The target is a bacterial protein of the SMI1/KNR4 family. Its site spans several strands, the loops beside them and a neighbouring helical stretch, and the binder is a nanobody.

Target sequence: MTEIDQAVKRLVESGLAPRDFMCGCSEEEVNELEEFFGIQLPEAYRYFLERLGKSAGTFLIGTDFLFATLKQLRSEAEDLLETDNAPFRLSSRHFVFAVHQGYQFLFFDALAGDDPPVLHYLEGESEPKEVFPCFSRWLSNAVDDEIKAQEALEKGE

Starting nanobody: QVQLQESGGGLVEAGGSLRLSCLGSGLISSIDGNGWFRQAPGKEREFVASIRVRSGRTNYADSVKGRFTISRDNAKNTVYLQMSSLKPEDTAVYYCAGDLPLPAYVWGQGTQVTVSS

The predicted pose of the binder on its target:
């Protein structure tokens, strides 16, 4: 929660997600996801959705992670695994929270605590890897990477 | 370190064509894909097209499907965006991007495309 608040603060201050373009999910919308998937979402991820789950400016442009797309992401991830002939299979405990351009996805085990480890699958790599020890660390890193990339563009202009 | 440099932008009349190029240098083995994005004045940057380095799989935004083609010349470390049937609403700065693992990007500096009516 505190780490997520700090990441959101940096995102707003950078101009990547101006307040006009930042919108969170309602309690009803998060409950809809939980009912659809038959799972309880981890508290850190639920908190993220309530802050920026519907709109986050240009944050993670090119990546599907917003509420309007979340119900489709698992099938997109399964399609990628099938196309790769990967031995790995998503279990009923896994929640896919981001898919990038159809060739990589991020997910967590929804039962692995309030701020679960983040796993990443990349096309061609038969098995996923744990890339962050918790969701809040992934979010903080993603925000900082976007800020760094924006600063590099502004410096070059 | 990966560096990307776009070229090929300019002024073109509606219905015309342009070919954008993006030359990669440095640690280009660290990128898994390339993309083109664009930003019109007063608007957010938006996705245009992407291509995977190894598989060649492509994706396009609905607004450009059938008009734009992304391709890559691996020998030249160059990504292309062939734009045809250009419209005034295609006017934007076009940015080349290198896809890093854990959806992060390295960006080029951009090239201006202006489509006059």
């Amino acid at each position: 929660m505190t780490e997520i608040d700090q990441a959101v603060k940096r995102l707003v201050e950078s101009g990547l997600a101006p307040r006009d373009f930042m919108c969170g999910c309602s309690e009803e919308e998060v409950n809809e996801l939980e009912e659809f998937f038959g799972i309880q979402l981890p508290e850190a991820y639920r908190y993220f959705l309530e802050r920026l789950g519907k709109s986050a400016g240009t944050f993670l442009i090119g990546t599907d992670f917003l509420f309007a797309t979340l119900k489709q992401l698992r099938s997109e991830a399964e399609d990628l695994l099938e196309t790769d002939n990967a031995p790995f299979r998503l279990s009923s405990r896994h929640f896919v929270f981001a898919v990038h351009q159809g060739y990589q996805f991020l997910f967590f085990d929804a039962l692995a605590g309030d701020d679960p480890p983040v796993l990443h699958y990349l096309e061609g790599e038969s098995e996923p890897k744990e890339v962050f020890p918790c969701f809040s660390r992934w979010l903080s890193n993603a925000v900082d990477d976007e800020i760094k990339a924006q600063e590099a563009l502004e410096k070059g202009e | 370190q990966v560096q990307l440099q776009e070229s090929g932008g300019g002024l073109v009349e509606a219905g015309g064509s342009l070919r954008l190029s993006c030359l990669g240098s440095g640690l280009i083995s660290s990128i898994d894909g390339n993309g083109w994005f664009r930003q019109a004045p007063g608007k957010e940057r938006e996705f245009v097209a992407s291509i995977r380095v190894r598989s060649g799989r492509t994706n396009y935004a609905d607004s450009v499907k059938g008009r734009f083609t992304i391709s890559r010349d691996n020998a030249k470390n160059t990504v292309y965006l062939q734009m045809s049937s250009l419209k005034p609403e295609d006017t934007a700065v076009y940015y080349c991007a290198g896809d890093l693992p854990l959806p992060a990007y390295v960006w080029g500096q951009g090239t201006q495309v202006t489509v006059s009516s």

All structures and binding outcomes here are computed predictions, with nothing measured experimentally. Residues are numbered sequentially along each chain, not by an antibody scheme.

The first design carries A104E in CDR3, where the alanine only grazes target Asp145. One would expect this variant to bind about as tightly as the starting nanobody. It cannot be placed on the target with confidence, so contacts offer no explanation, and Ala104 stays.

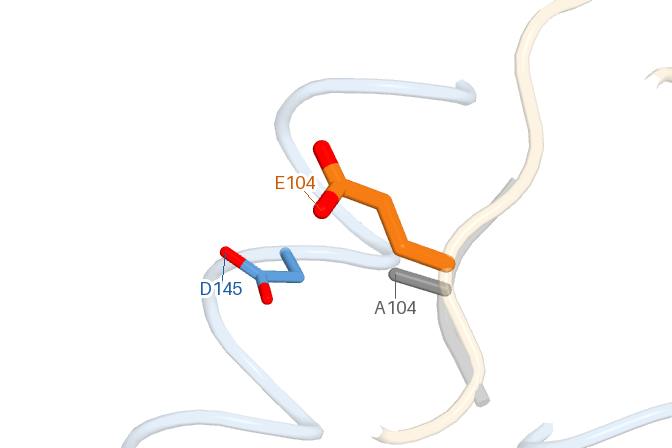
A104E beside target Asp145, with the old side chain gray, the new one orange and target residues blue. Throughout, dashed lines are the polar contacts of just the one model drawn; the text counts only contacts that most of the models share.

In CDR2, S55Y replaces a serine hydrogen-bonded to target Glu123. The predicted verdict is a gain. Tyr55 rests against target Glu123 and Gly124, suggesting that a side chain longer than serine reaches this loop more easily. The swap is kept.

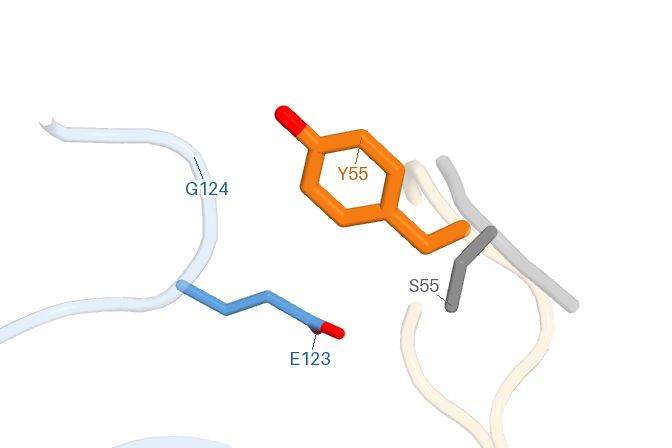
S55Y with target Glu123 and Gly124.

The binder is next altered by Y105E, at a CDR3 tyrosine lying against target His100. Its modelled grip is greatly loosened relative to the best design so far. No reliable binding geometry emerges, although repulsion from nearby target Glu146 is a plausible cause. The swap is dropped.

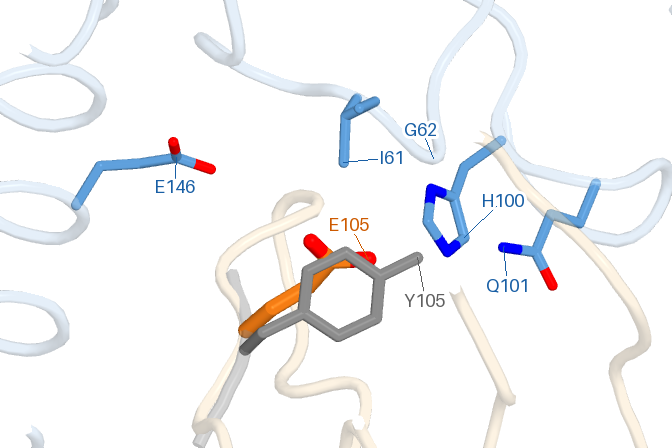
Y105E with target Ile61, His100 and Glu146.

Y105R replaces the same tyrosine, and its contact with target His100. One would expect this variant to bind more tightly than the best design so far. Arg105 forms a salt bridge with target Glu146, lies along target Ile61 and hydrogen-bonds to its backbone. A long, positive side chain probably suits this acidic spot, consistent with the glutamate result. Arg105 is carried forward.

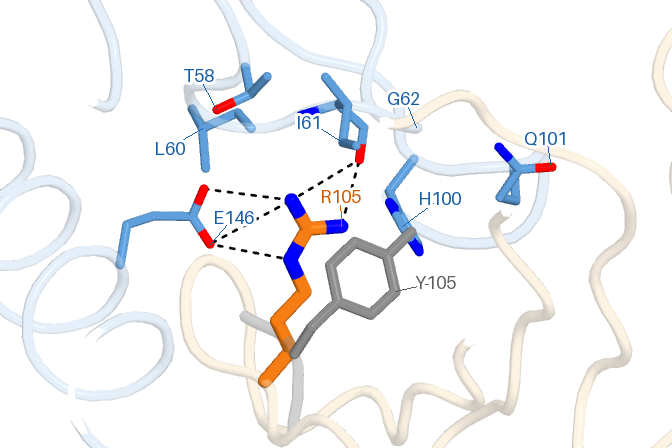
Y105R with target Ile61, His100 and Glu146.

R57Y changes a CDR2 arginine that touches target Gly102 and pairs with target Glu123. The computed verdict is a loss. Tyr57 finds no stable partner, and binder Arg52 and Asn59 lose hydrogen bonds to the target backbone. Arg57 appears to anchor this part of CDR2, and it stays.

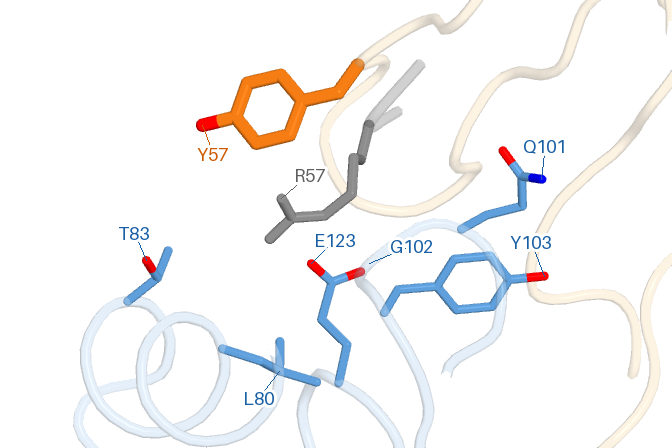
R57Y with target Gln101, Gly102 and Glu123.

The binder is altered by S50W, at a CDR2 serine that touches and hydrogen-bonds to target Gln101. Its predicted grip becomes much looser. Trp50 reaches target Gln101 and Tyr103, but binder Arg105 loses its salt bridge and its packing against target Ile61. The large indole may shift the binder enough to unseat CDR3. The swap is discarded.

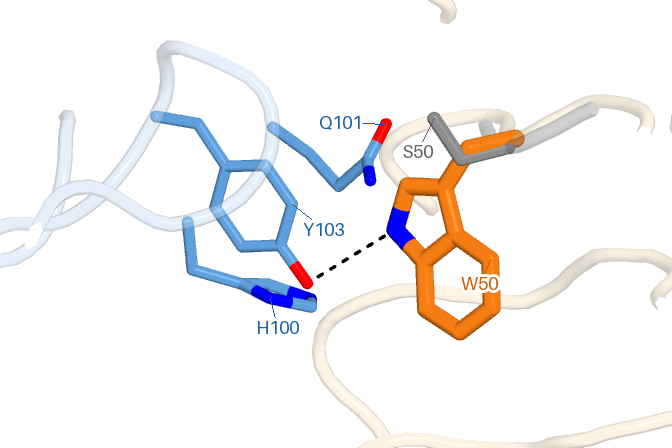
S50W with target His100, Gln101 and Tyr103.

S50D puts an acid in place of that serine, opposite target Gln101. One would expect far weaker binding than for the best design so far. Asp50 still touches Gln101 but makes no hydrogen bond, and binder Phe47 loses contact with the same residue. Burying an unpaired charge is probably costly, and the swap is not kept.

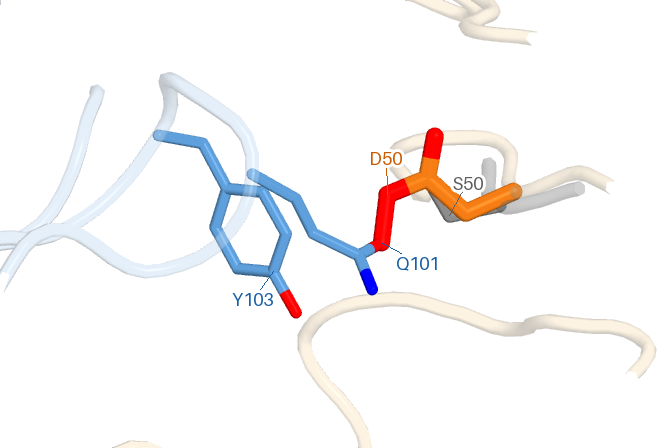
S50D with target Gln101 and Tyr103.

In CDR3, P103F replaces a proline that now sits against target Ala142. The predicted verdict is a large gain. Phe103 nestles among target Thr63, His100, Gln104, Phe105 and Leu106, while binder Leu102 settles onto target His120 and Val131. A larger hydrophobic side chain seems to fill a hollow over the strands that proline leaves open. The swap is kept.

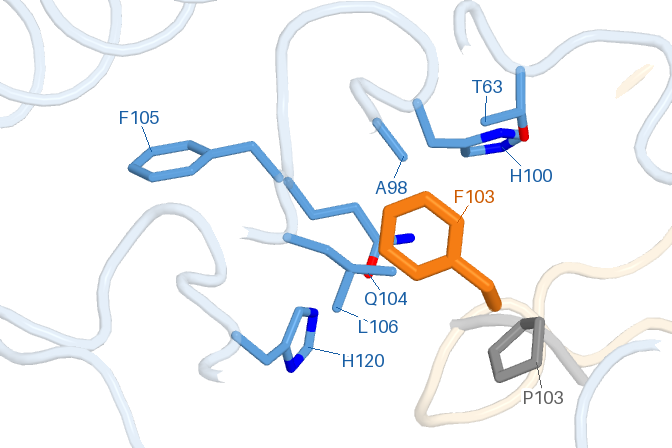
P103F with target Thr63, His100, Gln104, Phe105 and Leu106.

The binder is altered by D99L, at a CDR3 aspartate hydrogen-bonded to target His100 and Tyr103. Its modelled grip is loosened. Leucine only brushes those rings and cannot accept hydrogen bonds, which likely explains the loss. Asp99 stays.

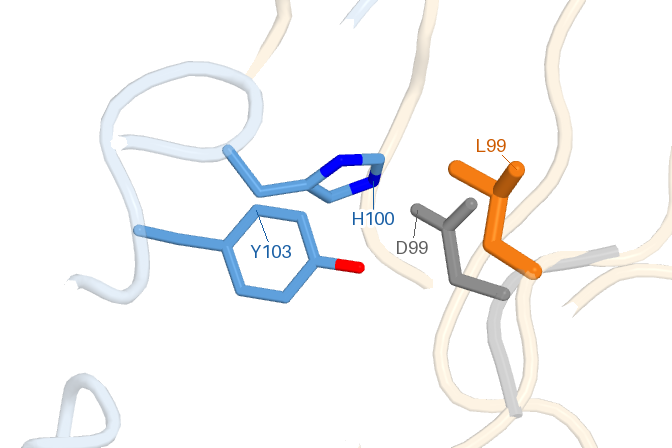
D99L with target His100 and Tyr103.

D99G removes the side chain that bonds to target His100 and Tyr103 altogether. One would expect this variant to bind more weakly than the best design so far. Gly99 makes no lasting contact, and a new hydrogen bond from binder Asp32 to target Tyr103 does not compensate. Both replacements suggest that the aspartate's polar bonds are what matter, and it is retained.

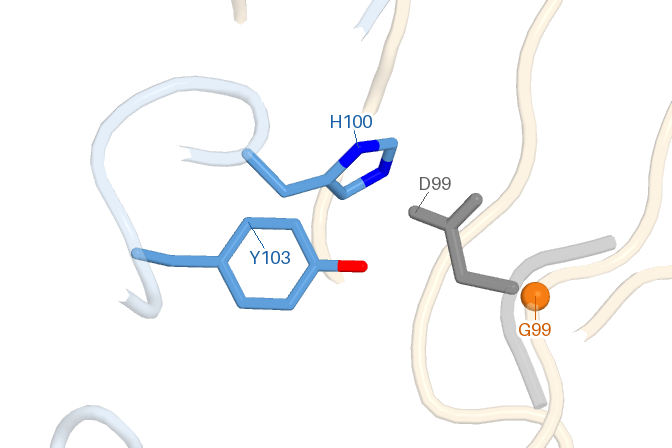
D99G with target His100 and Tyr103.

S50F returns to the serine bonded to target Gln101. The computed verdict is a gain. Phe50 lies against target Gln101 and Tyr103 with no contacts lost elsewhere. An uncharged ring smaller than tryptophan apparently fits, although the tryptophan design lacked binder Phe103, so size may not be the only difference. Phe50 is carried forward.

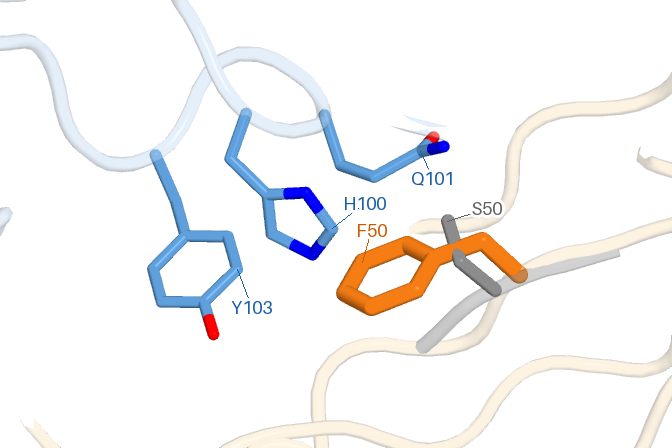
S50F with target His100, Gln101 and Tyr103.

The binder is altered by Y55N, where the tyrosine leans on target Glu123. Its predicted grip stays about as it was. Asn55 hydrogen-bonds to Glu123, and binder Arg54 gains a bond to that residue's backbone, so polar contacts may substitute for ring packing. Tyr55 remains.

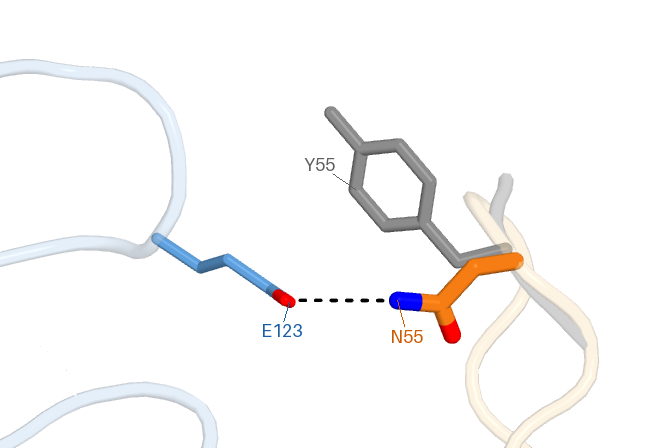
Y55N with target Glu123.

F103I exchanges the ring lodged among target Thr63, His100, Gln104, Phe105 and Leu106 for a branched chain. One would expect binding about as tight as for the best design so far. Ile103 keeps all those partners except Phe105, and binder Arg45 gains a hydrogen bond to target Gln150. Hydrophobic bulk thus seems more important than aromaticity. Phe103 stays.

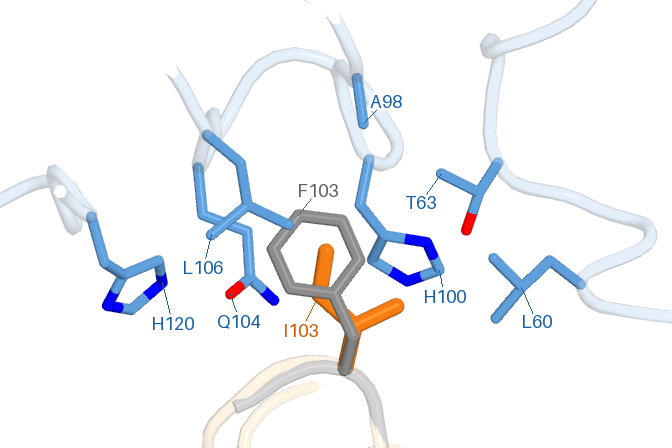
F103I with target Thr63, His100, Gln104 and Leu106.

Y55H places a smaller ring where tyrosine meets target Glu123. The predicted verdict is neutral. His55 both touches and hydrogen-bonds to Glu123, and binder Arg54 again bonds to its backbone. The position appears to accept several ways of engaging this residue, and Tyr55 is retained.

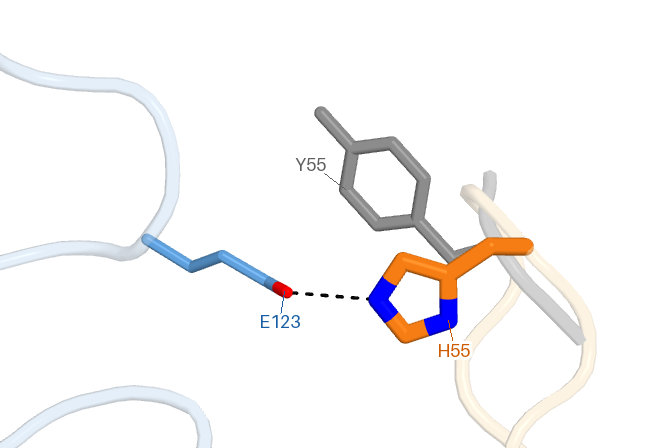
Y55H with target Glu123.

The binder is altered by R52T, at a CDR2 arginine that rests on target Tyr103 and forms a salt bridge with target Glu123. Its modelled grip is essentially unchanged. Thr52 keeps the tyrosine contact, while binder Arg54 moves against target Glu123 and Gly124. The lost bridge may be dispensable because binder Arg57 supplies another. Arg52 stays.

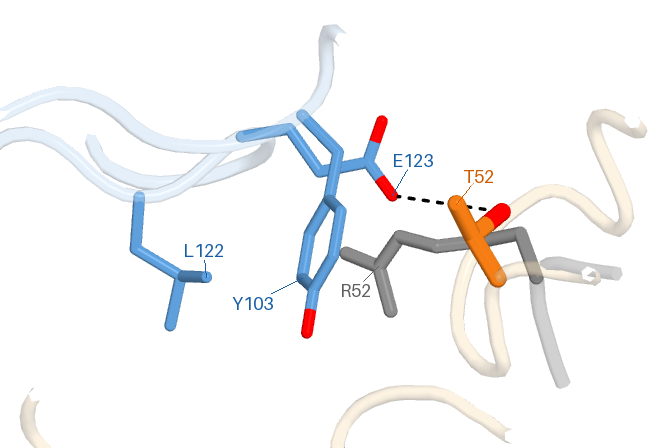
R52T with target Tyr103, Leu122 and Glu123.

In CDR1, G33R replaces a glycine in faint contact with target Tyr103. One would expect this variant to bind far more weakly than the best design so far. Its placement on the target is uncertain, so contacts cannot explain the result, though there may simply be no room for arginine. Gly33 stays.

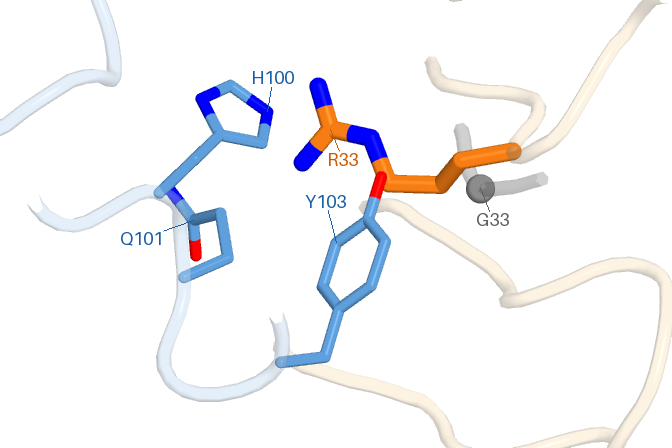
G33R with target His100, Gln101 and Tyr103.

The best design overall is S50F+S55Y+P103F+Y105R. It is predicted to bind far better than the starting nanobody, and its interface is modelled with confidence.

Final nanobody: QVQLQESGGGLVEAGGSLRLSCLGSGLISSIDGNGWFRQAPGKEREFVAFIRVRYGRTNYADSVKGRFTISRDNAKNTVYLQMSSLKPEDTAVYYCAGDLPLFARVWGQGTQVTVSS

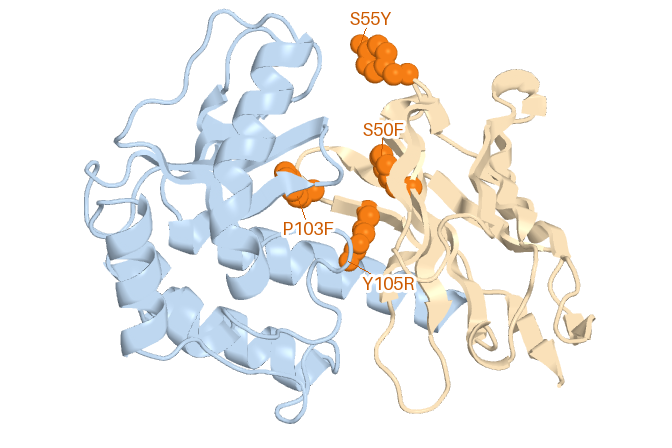
The final complex, with the target pale blue, the binder pale orange and the side chains changed by S50F+S55Y+P103F+Y105R as orange spheres.

Against this target, the predictions favor a CDR3 with a bulky hydrophobic residue, phenylalanine or isoleucine, at position 103 over the target's strands, arginine at 105 for target Glu146 and Ile61, and aspartate at 99 for target His100 and Tyr103. In CDR2 they favor phenylalanine at 50 and arginine at 57, the latter paired with target Glu123. Binder position 55 accepts tyrosine, asparagine or histidine, and 52 tolerates threonine. Framework residues, including Phe37, Phe47, Tyr95 and Trp107, add packing, though their importance is untested. The predictions disfavor glutamate at binder position 105, aspartate or tryptophan at 50, arginine at 33, and giving up the polar contacts of Arg57 or Asp99.